Scientist: This site mixes exposed hydrophobic side chains with acids and arginines. How does a small helical binder cover the greasy parts while satisfying the charges beside them?

Colleague: That is the problem posed by our target, ribosomal RNA large subunit methyltransferase H from Alphaproteobacteria. Every structure and outcome we discuss is predicted by computer, not measured.

Scientist: The target sequence is: MRLVVAAIGRAKNAPEAALVDDYAARIRAAGRAVGFSDFAIIESEAPKGLDGPARRTRESALLAAAIPDRARRIVLDERGKPLASADFAALLGRWRDQGAPAAAFLIGGADGHDPSLREKADLVLSFGPATWPHMLVRAMLCEQIYRAMTILSGHPYHRG

The starting minibinder, of 64 residues, is: MLSAEEYFEQAYRVAAAPSVKALLLDLVEDYEKVMADPQMEKNYRTLFRLMLSALPEDARRRAQ

The predicted pose of the binder on its target:
């Protein structure tokens, strides 16, 4: 199963970007052994001069264009469901075992997502009610994906 | 500069929402095994510092 993070905004020289880069490398190294063939981050930005609703609509279209065919869709939103790391890992493992070709994680810009993206999501995921900066959400997501790889890699051998 | 553990403790104390506290506890599961890698200790130190700074009630109150 392929893993794709589609996010609004380009990473720059920031602590969050360094975290994302390190976790992305760890996901790629660990994921193959547990059935995750690829991990990619796709960044997009709406054109300058768009505002409010028009910018949000264009951002949602850019995110949608990055979704692989027949991918499971996870929208990151504070109004979503919080999952324990073990449950998140189990979900990714279940989708892999069901033959899903990809899972795509969608991280919107400052104005959030168009409602149509949330309505089409297989999961709306929350890291709690805190208002996290969107670059920090990207780093937290990459850590949780890496943690899921380590949980899944321990499963065949650990006592139990 | 604080350690990853010290930043975690402050973020955990400041977080009000049970789901944020639960996330923080998940992040430190198997912490000692992970901290054998100096890069991972640095990663968690940075992550917890940024989470602490983003928490709304005590965003202005940093650990000393």
């Amino acid at each position: 199963m392929r893993l794709v993070v589609a996010a609004i905004g380009r990473a720059k020289n920031a602590p969050e970007a360094a975290l994302v880069d390190d976790y992305a490398a760890r996901i790629r190294a660990a994921g193959r052994a547990v059935g995750f063939s690829d991990f990619a981050i796709i960044e997009s930005e709406a054109p300058k001069g768009l505002d409010g609703p028009a910018r949000r609509t264009r951002e949602s279209a850019l995110l949608a264009a990055a979704i692989p065919d027949r991918a499971r869709r996870i929208v990151l939103d504070e109004r979503g469901k919080p999952l324990a790391s073990a449950d998140f890992a189990a979900l990714l493992g279940r989708w892999r075992d069901q033959g899903a070709p990809a899972a795509a994680f969608l991280i919107g810009g400052a104005d959030g997502h168009d409602p149509s993206l949330r309505e089409k999501a297989d999961l709306v995921l929350s890291f709690g009610p805190a208002t996290w900066p969107h670059m920090l959400v990207r780093a937290m997501l990459c850590e949780q994906i890496y943690r899921a790889m380590t949980i899944l890699s321990g499963h065949p051998y650990h006592r139990g | 500069m604080l350690s990853a553990e010290e930043y975690f403790e402050q973020a955990y104390r400041v977080a009000a929402a049970p789901s944020v506290k639960a996330l923080l506890l998940d992040l430190v599961e198997d912490y000692e095994k992970v901290m054998a890698d100096p890069q991972m200790e640095k990663n968690y130190r940075t992550l917890f510092r940024l989470m602490l700074s983003a928490l709304p009630e005590d965003a202005r109150r940093r650990a000393q």

How do they meet?

Colleague: Binder helix 2 runs past the target's Ser85, Phe127 and Arg147, while helix 3 lies across its Leu19, Tyr23, Trp132 and Glu143. Substitutions are always in the binder, and each variant is compared with the parent, the best design so far.

Scientist: What does Ala17 to Val do, in the loop before helix 2?

Colleague: It scores level with the parent. Either side chain rests on target Pro129, so the extra carbons seem to add little.

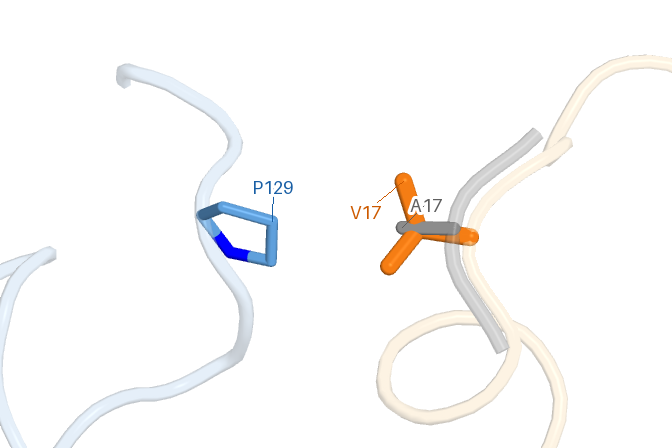
Ala17 to Val beside target Pro129, with the old side chain gray, the new one orange and target residues blue. In every panel, a dashed line is a polar contact in that particular model; the text follows the consensus of the predictions, so the two can differ.

Scientist: And Leu23 to Arg in helix 2, with Leu47 to Tyr and Arg49 to Lys in helix 3?

Colleague: Predicted affinity is far lower. Position 23 gives up packing against target Phe127 for hydrogen bonds to the target's Gln144 and Leu83 backbone. Tyr47 trades target Leu19 for Met140, and Lys49 has no stable partner. Binder Asp26 also loses its bond to the backbone of target Ser85. Putting polar groups into hydrophobic positions may be the cost, though no substitution is isolated.

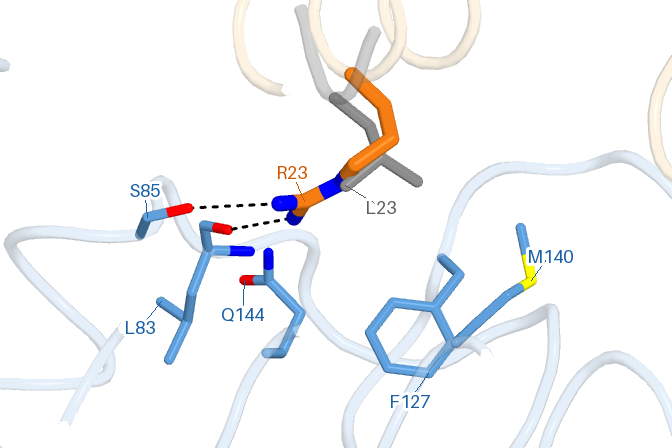
Leu23 to Arg, with target Leu83, Ser85, Phe127, Met140 and Gln144.

Scientist: What about Leu27 to Met, in helix 2?

Colleague: This variant scores above the parent and replaces it. Like leucine, methionine lies against target Glu143, with its backbone bonded to Arg147. The gains are elsewhere: binder Leu23 reaches target Gln144, and binder Met51 reaches target Leu136 and Met140. The flexible, unbranched chain may let the helices settle closer.

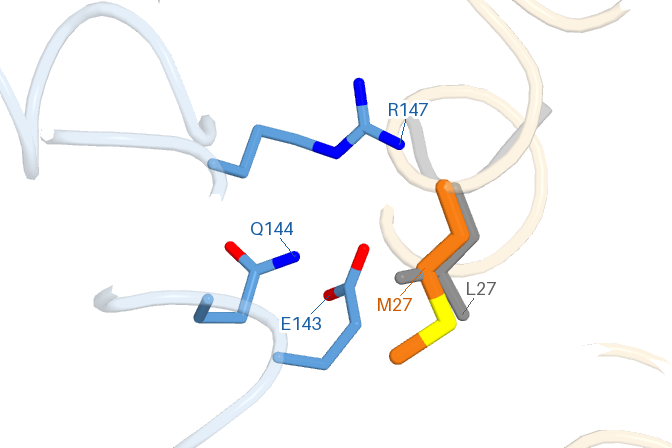
Leu27 to Met, with target Glu143, Gln144 and Arg147.

Scientist: Asp37 to Glu, in the loop before helix 3?

Colleague: The predicted effect is neutral. Both acids form a salt bridge with target Arg26, so either length appears adequate.

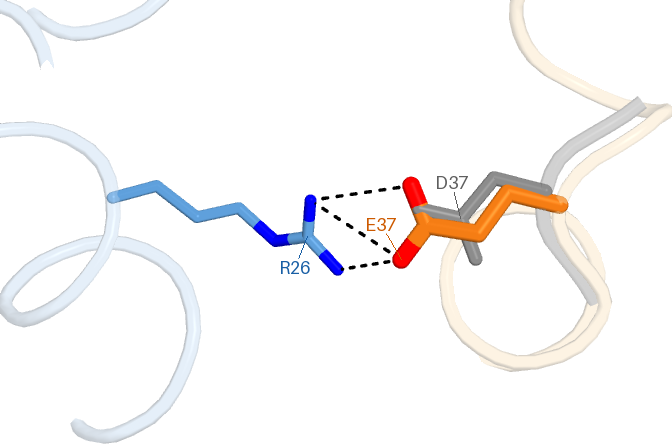
Asp37 to Glu beside target Arg26.

Scientist: How does Met40 to Leu fare, early in helix 3?

Colleague: Predicted affinity is essentially unchanged. Methionine touches target Tyr23 and Arg26, and the shorter leucine keeps only Arg26, at no evident cost.

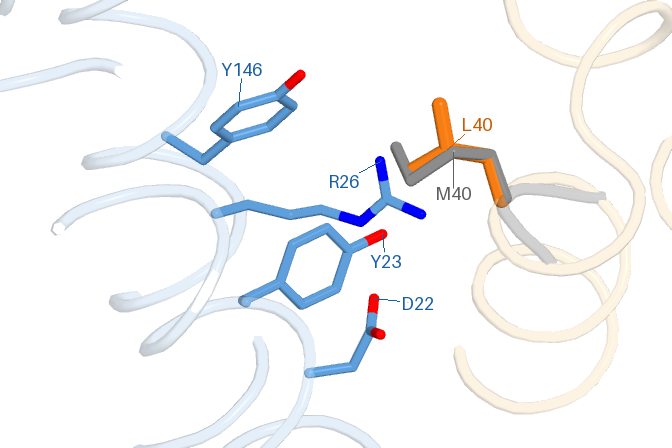
Met40 to Leu, with target Asp22, Tyr23, Arg26 and Tyr146.

Scientist: Suppose we combine Asp30 to Trp in helix 2 with Asn43 to Glu and Leu47 to Phe in helix 3.

Colleague: That scores far below the parent, and no reliable bound arrangement emerges. In the parent, Asp30 has no regular partner, Asn43 hydrogen-bonds to target Asp22, and Leu47 fits against target Leu19 and Glu143. Glu43 could repel Asp22 and Phe47 could crowd the interface, but these are inferences about a combined change.

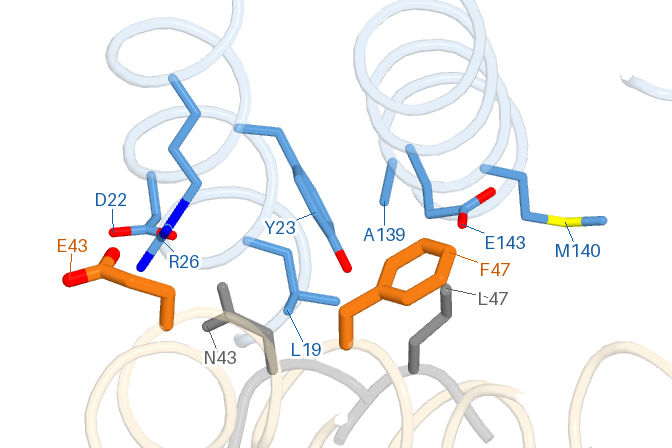
Leu47 to Phe and Asn43 to Glu laid onto the parent's pose, with target Leu19, Asp22, Tyr23 and Glu143.

Scientist: Thr46 to Gln, also in helix 3?

Colleague: It scores about the same. Threonine leans on target Leu19, whereas glutamine only grazes it, and binder Leu47 picks up target Met140. Position 46 seems to bear little load.

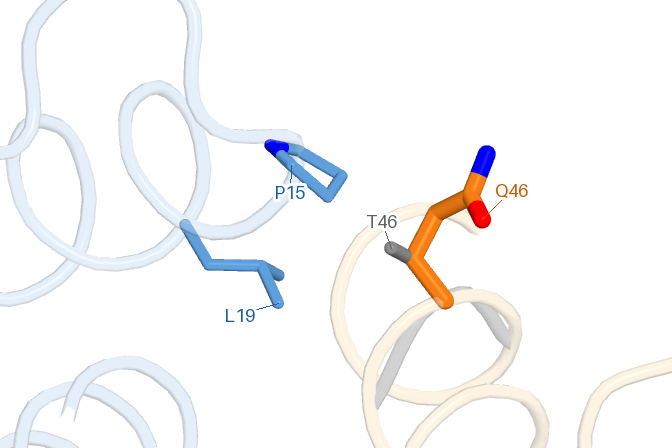
Thr46 to Gln near target Pro15 and Leu19.

Scientist: What happens with Leu23 to Ala, Met27 to Ser and Glu29 to Asp, all in helix 2?

Colleague: The predicted effect is strongly negative. Ala23 no longer reaches target Phe127, Ser27 exchanges packing on target Glu143 for a hydrogen bond to Arg147, and Asp29 loses a faint contact with that arginine. The binder shifts, and its Asp26 stops bonding to target Ser85. Removing so much hydrophobic bulk probably leaves this helix poorly seated.

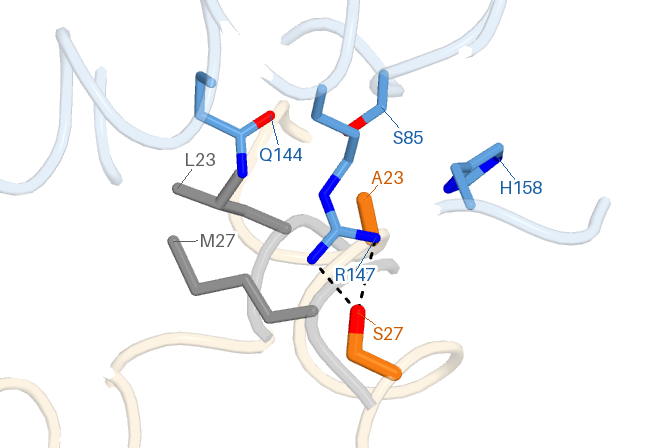
Met27 to Ser and Leu23 to Ala, with the old binder laid onto the new pose near target Ser85, Gln144 and Arg147.

Scientist: And Ala17 to Ser, Asp37 to Glu and Thr46 to Ile together?

Colleague: Predicted affinity holds steady. Each keeps its target partner: Pro129, Arg26 and Leu19, respectively. These positions appear tolerant of modest changes.

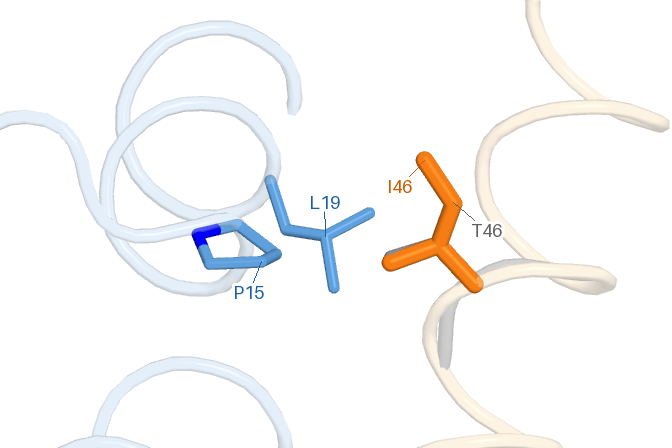
Thr46 to Ile near target Pro15 and Leu19.

Scientist: What of Asp30 to Glu and Asp37 to Glu, with Lys42 to Arg in helix 3?

Colleague: Predicted affinity is higher, and all three are carried forward. Unlike aspartate, Glu30 reaches the target, lying along Arg147 and hydrogen-bonding to Thr150. Glu37 keeps its salt bridge, and position 42 stays out of contact. Binder Tyr44 and Leu47 gain packing on target Tyr23, though helix 2 loses its backbone bonds to target Arg147. Since Glu37 alone is neutral, Glu30's reach is a plausible but unproven cause.

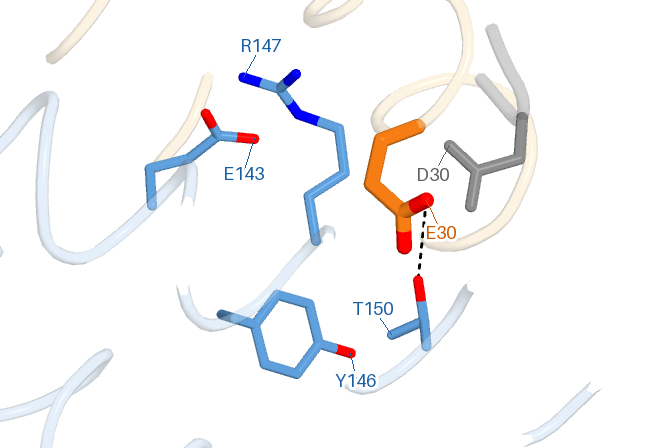
Asp30 to Glu, with target Glu143, Tyr146, Arg147 and Thr150.

Scientist: Tyr44 to Glu, in helix 3?

Colleague: The variant scores far below the parent, and the model cannot place it with confidence. Tyrosine packs against target Tyr23 and Glu143 and hydrogen-bonds to the latter. Glutamate removes the ring and would set one acid against another, which likely explains the loss.

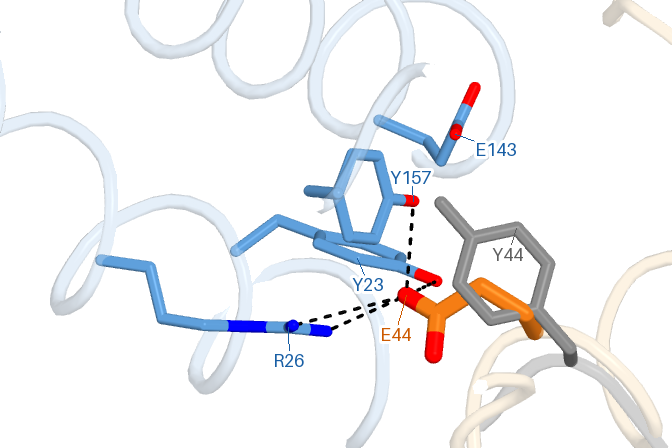
Tyr44 to Glu, with target Tyr23, Arg26, Glu143 and Tyr157.

Scientist: And its neighbour, Asn43 to Trp?

Colleague: Here the predicted effect is strongly negative. Tryptophan keeps the target's Leu19 and Tyr23, adds Glu143 and bonds to the Leu19 backbone, but loses asparagine's hydrogen bond to Asp22. Binder Tyr44 and Leu47 both lose target Tyr23, suggesting that the large ring disturbs their fit.

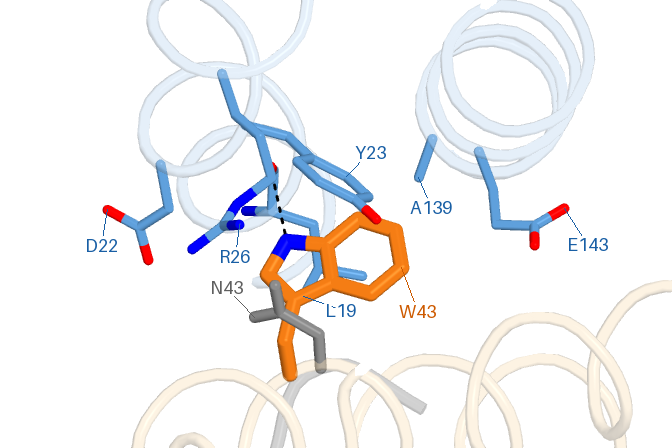
Asn43 to Trp, with target Leu19, Asp22, Tyr23 and Glu143.

Scientist: How does Met40 to Leu do on the current parent?

Colleague: It again scores level. Leucine retains target Arg26 but drops Tyr23 and Tyr146. Binder Glu30 loses target Thr150, while binder Asp26 gains a salt bridge to target Arg147, perhaps compensating.

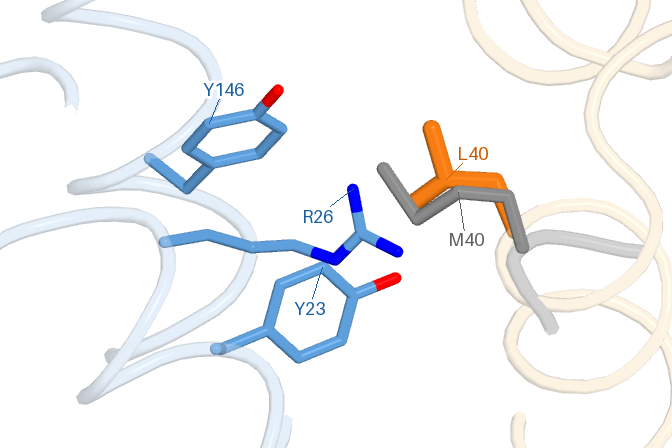
Met40 to Leu, with target Tyr23, Arg26 and Tyr146.

Scientist: And Met40 to Leu alongside Tyr12 to His in helix 1 and Leu25 to Arg in helix 2?

Colleague: Predicted affinity is lower. Leu40 again touches only target Arg26, and positions 12 and 25 have no lasting target contact before or after. As Leu40 alone is neutral, the other two fall under suspicion, perhaps through the binder's own fold. The contacts do not settle it.

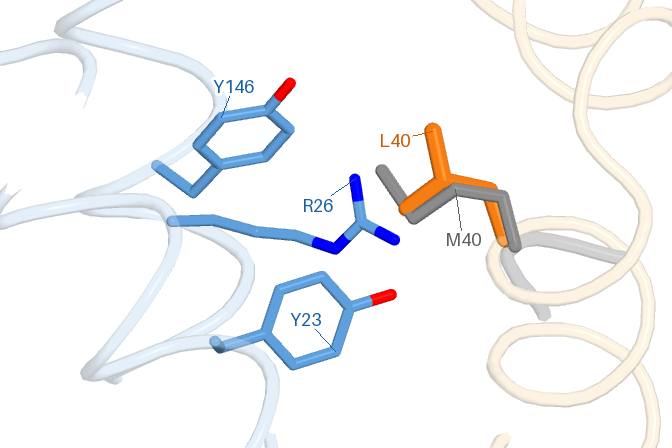
Met40 to Leu beside target Tyr23, Arg26 and Tyr146.

Scientist: What about Asp26 to Glu in helix 2, Met35 to Lys in the following loop and Pro56 to Arg in helix 3?

Colleague: The predicted effect is positive, making this the parent. Glu26 preserves the hydrogen bonds to target Ser85 and its backbone, adding packing on Ala84 and a salt bridge to Arg147, although binder Glu30 loses target Thr150. The longer acid seems to span the gap well. Positions 35 and 56 stay clear of the target but could affect the helices, so the credit is uncertain.

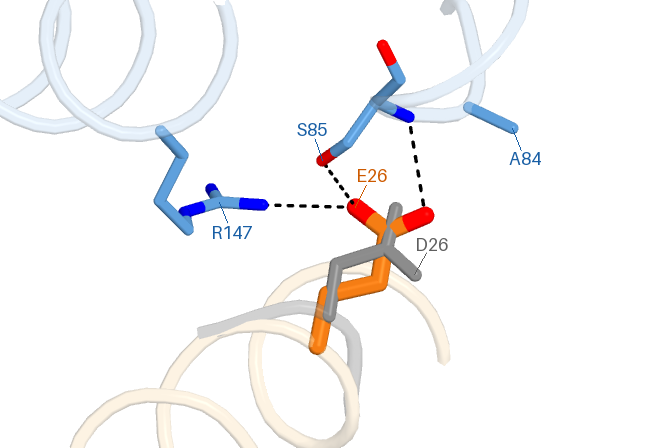
Asp26 to Glu, with target Ala84, Ser85 and Arg147.

Scientist: And Glu30 to Gly and Lys33 to Leu in helix 2, with Glu37 to Gln?

Colleague: Predicted affinity hardly moves. Gly30 only brushes target Arg147, Leu33 goes from grazing target His155 to packing on Tyr157, and Gln37 holds target Arg26 by a hydrogen bond instead of a salt bridge. Binder Glu29 takes over Glu26's salt bridge to target Arg147. Gains may offset losses, but neither Glu30 nor Glu37 looks indispensable.

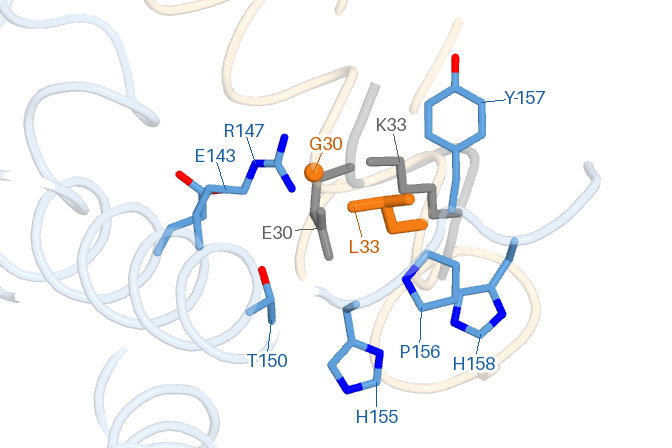
Glu30 to Gly and Lys33 to Leu, with target Arg147, Thr150, His155 and Tyr157.

Scientist: Which design comes out best?

Colleague: The one carrying Glu26, Met27, Glu30, Lys35, Glu37, Arg42 and Arg56. It scores far above the start, with a confidently predicted interface.

Its sequence is: MLSAEEYFEQAYRVAAAPSVKALLLEMVEEYEKVKAEPQMERNYRTLFRLMLSALREDARRRAQ

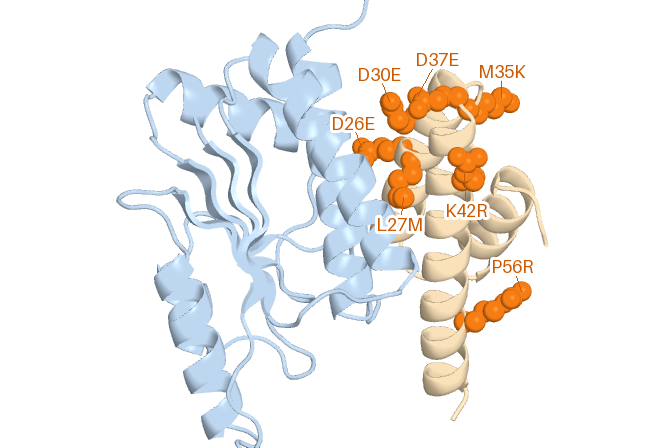
The final complex, with the target pale blue, the binder pale orange and side chains that differ from the start as orange spheres.

Scientist: So what does this target want from a binder?

Colleague: The predictions favor a hydrophobic centre: binder Leu23 on target Phe127, Met27 on target Glu143, and Leu47 against target Leu19 and Tyr23. Binder Val20, Met51, Ala54 and Leu55 cover target Trp132, though none is varied here. The clearest preferences are for tyrosine at 44, bonded to target Glu143, and compact, neutral asparagine at 43, bonded to target Asp22. At the rim, the best design has Glu26 spanning target Ser85 and Arg147, and a polar partner at 37 for target Arg26. Binder positions 17, 40 and 46 allow some freedom.

The predictions argue against an acid at 44 or a bulky ring at 43. Less certainly, since these come in combinations, they also disfavor shrinking 23 and 27, charging 23, or placing an aromatic ring at 47.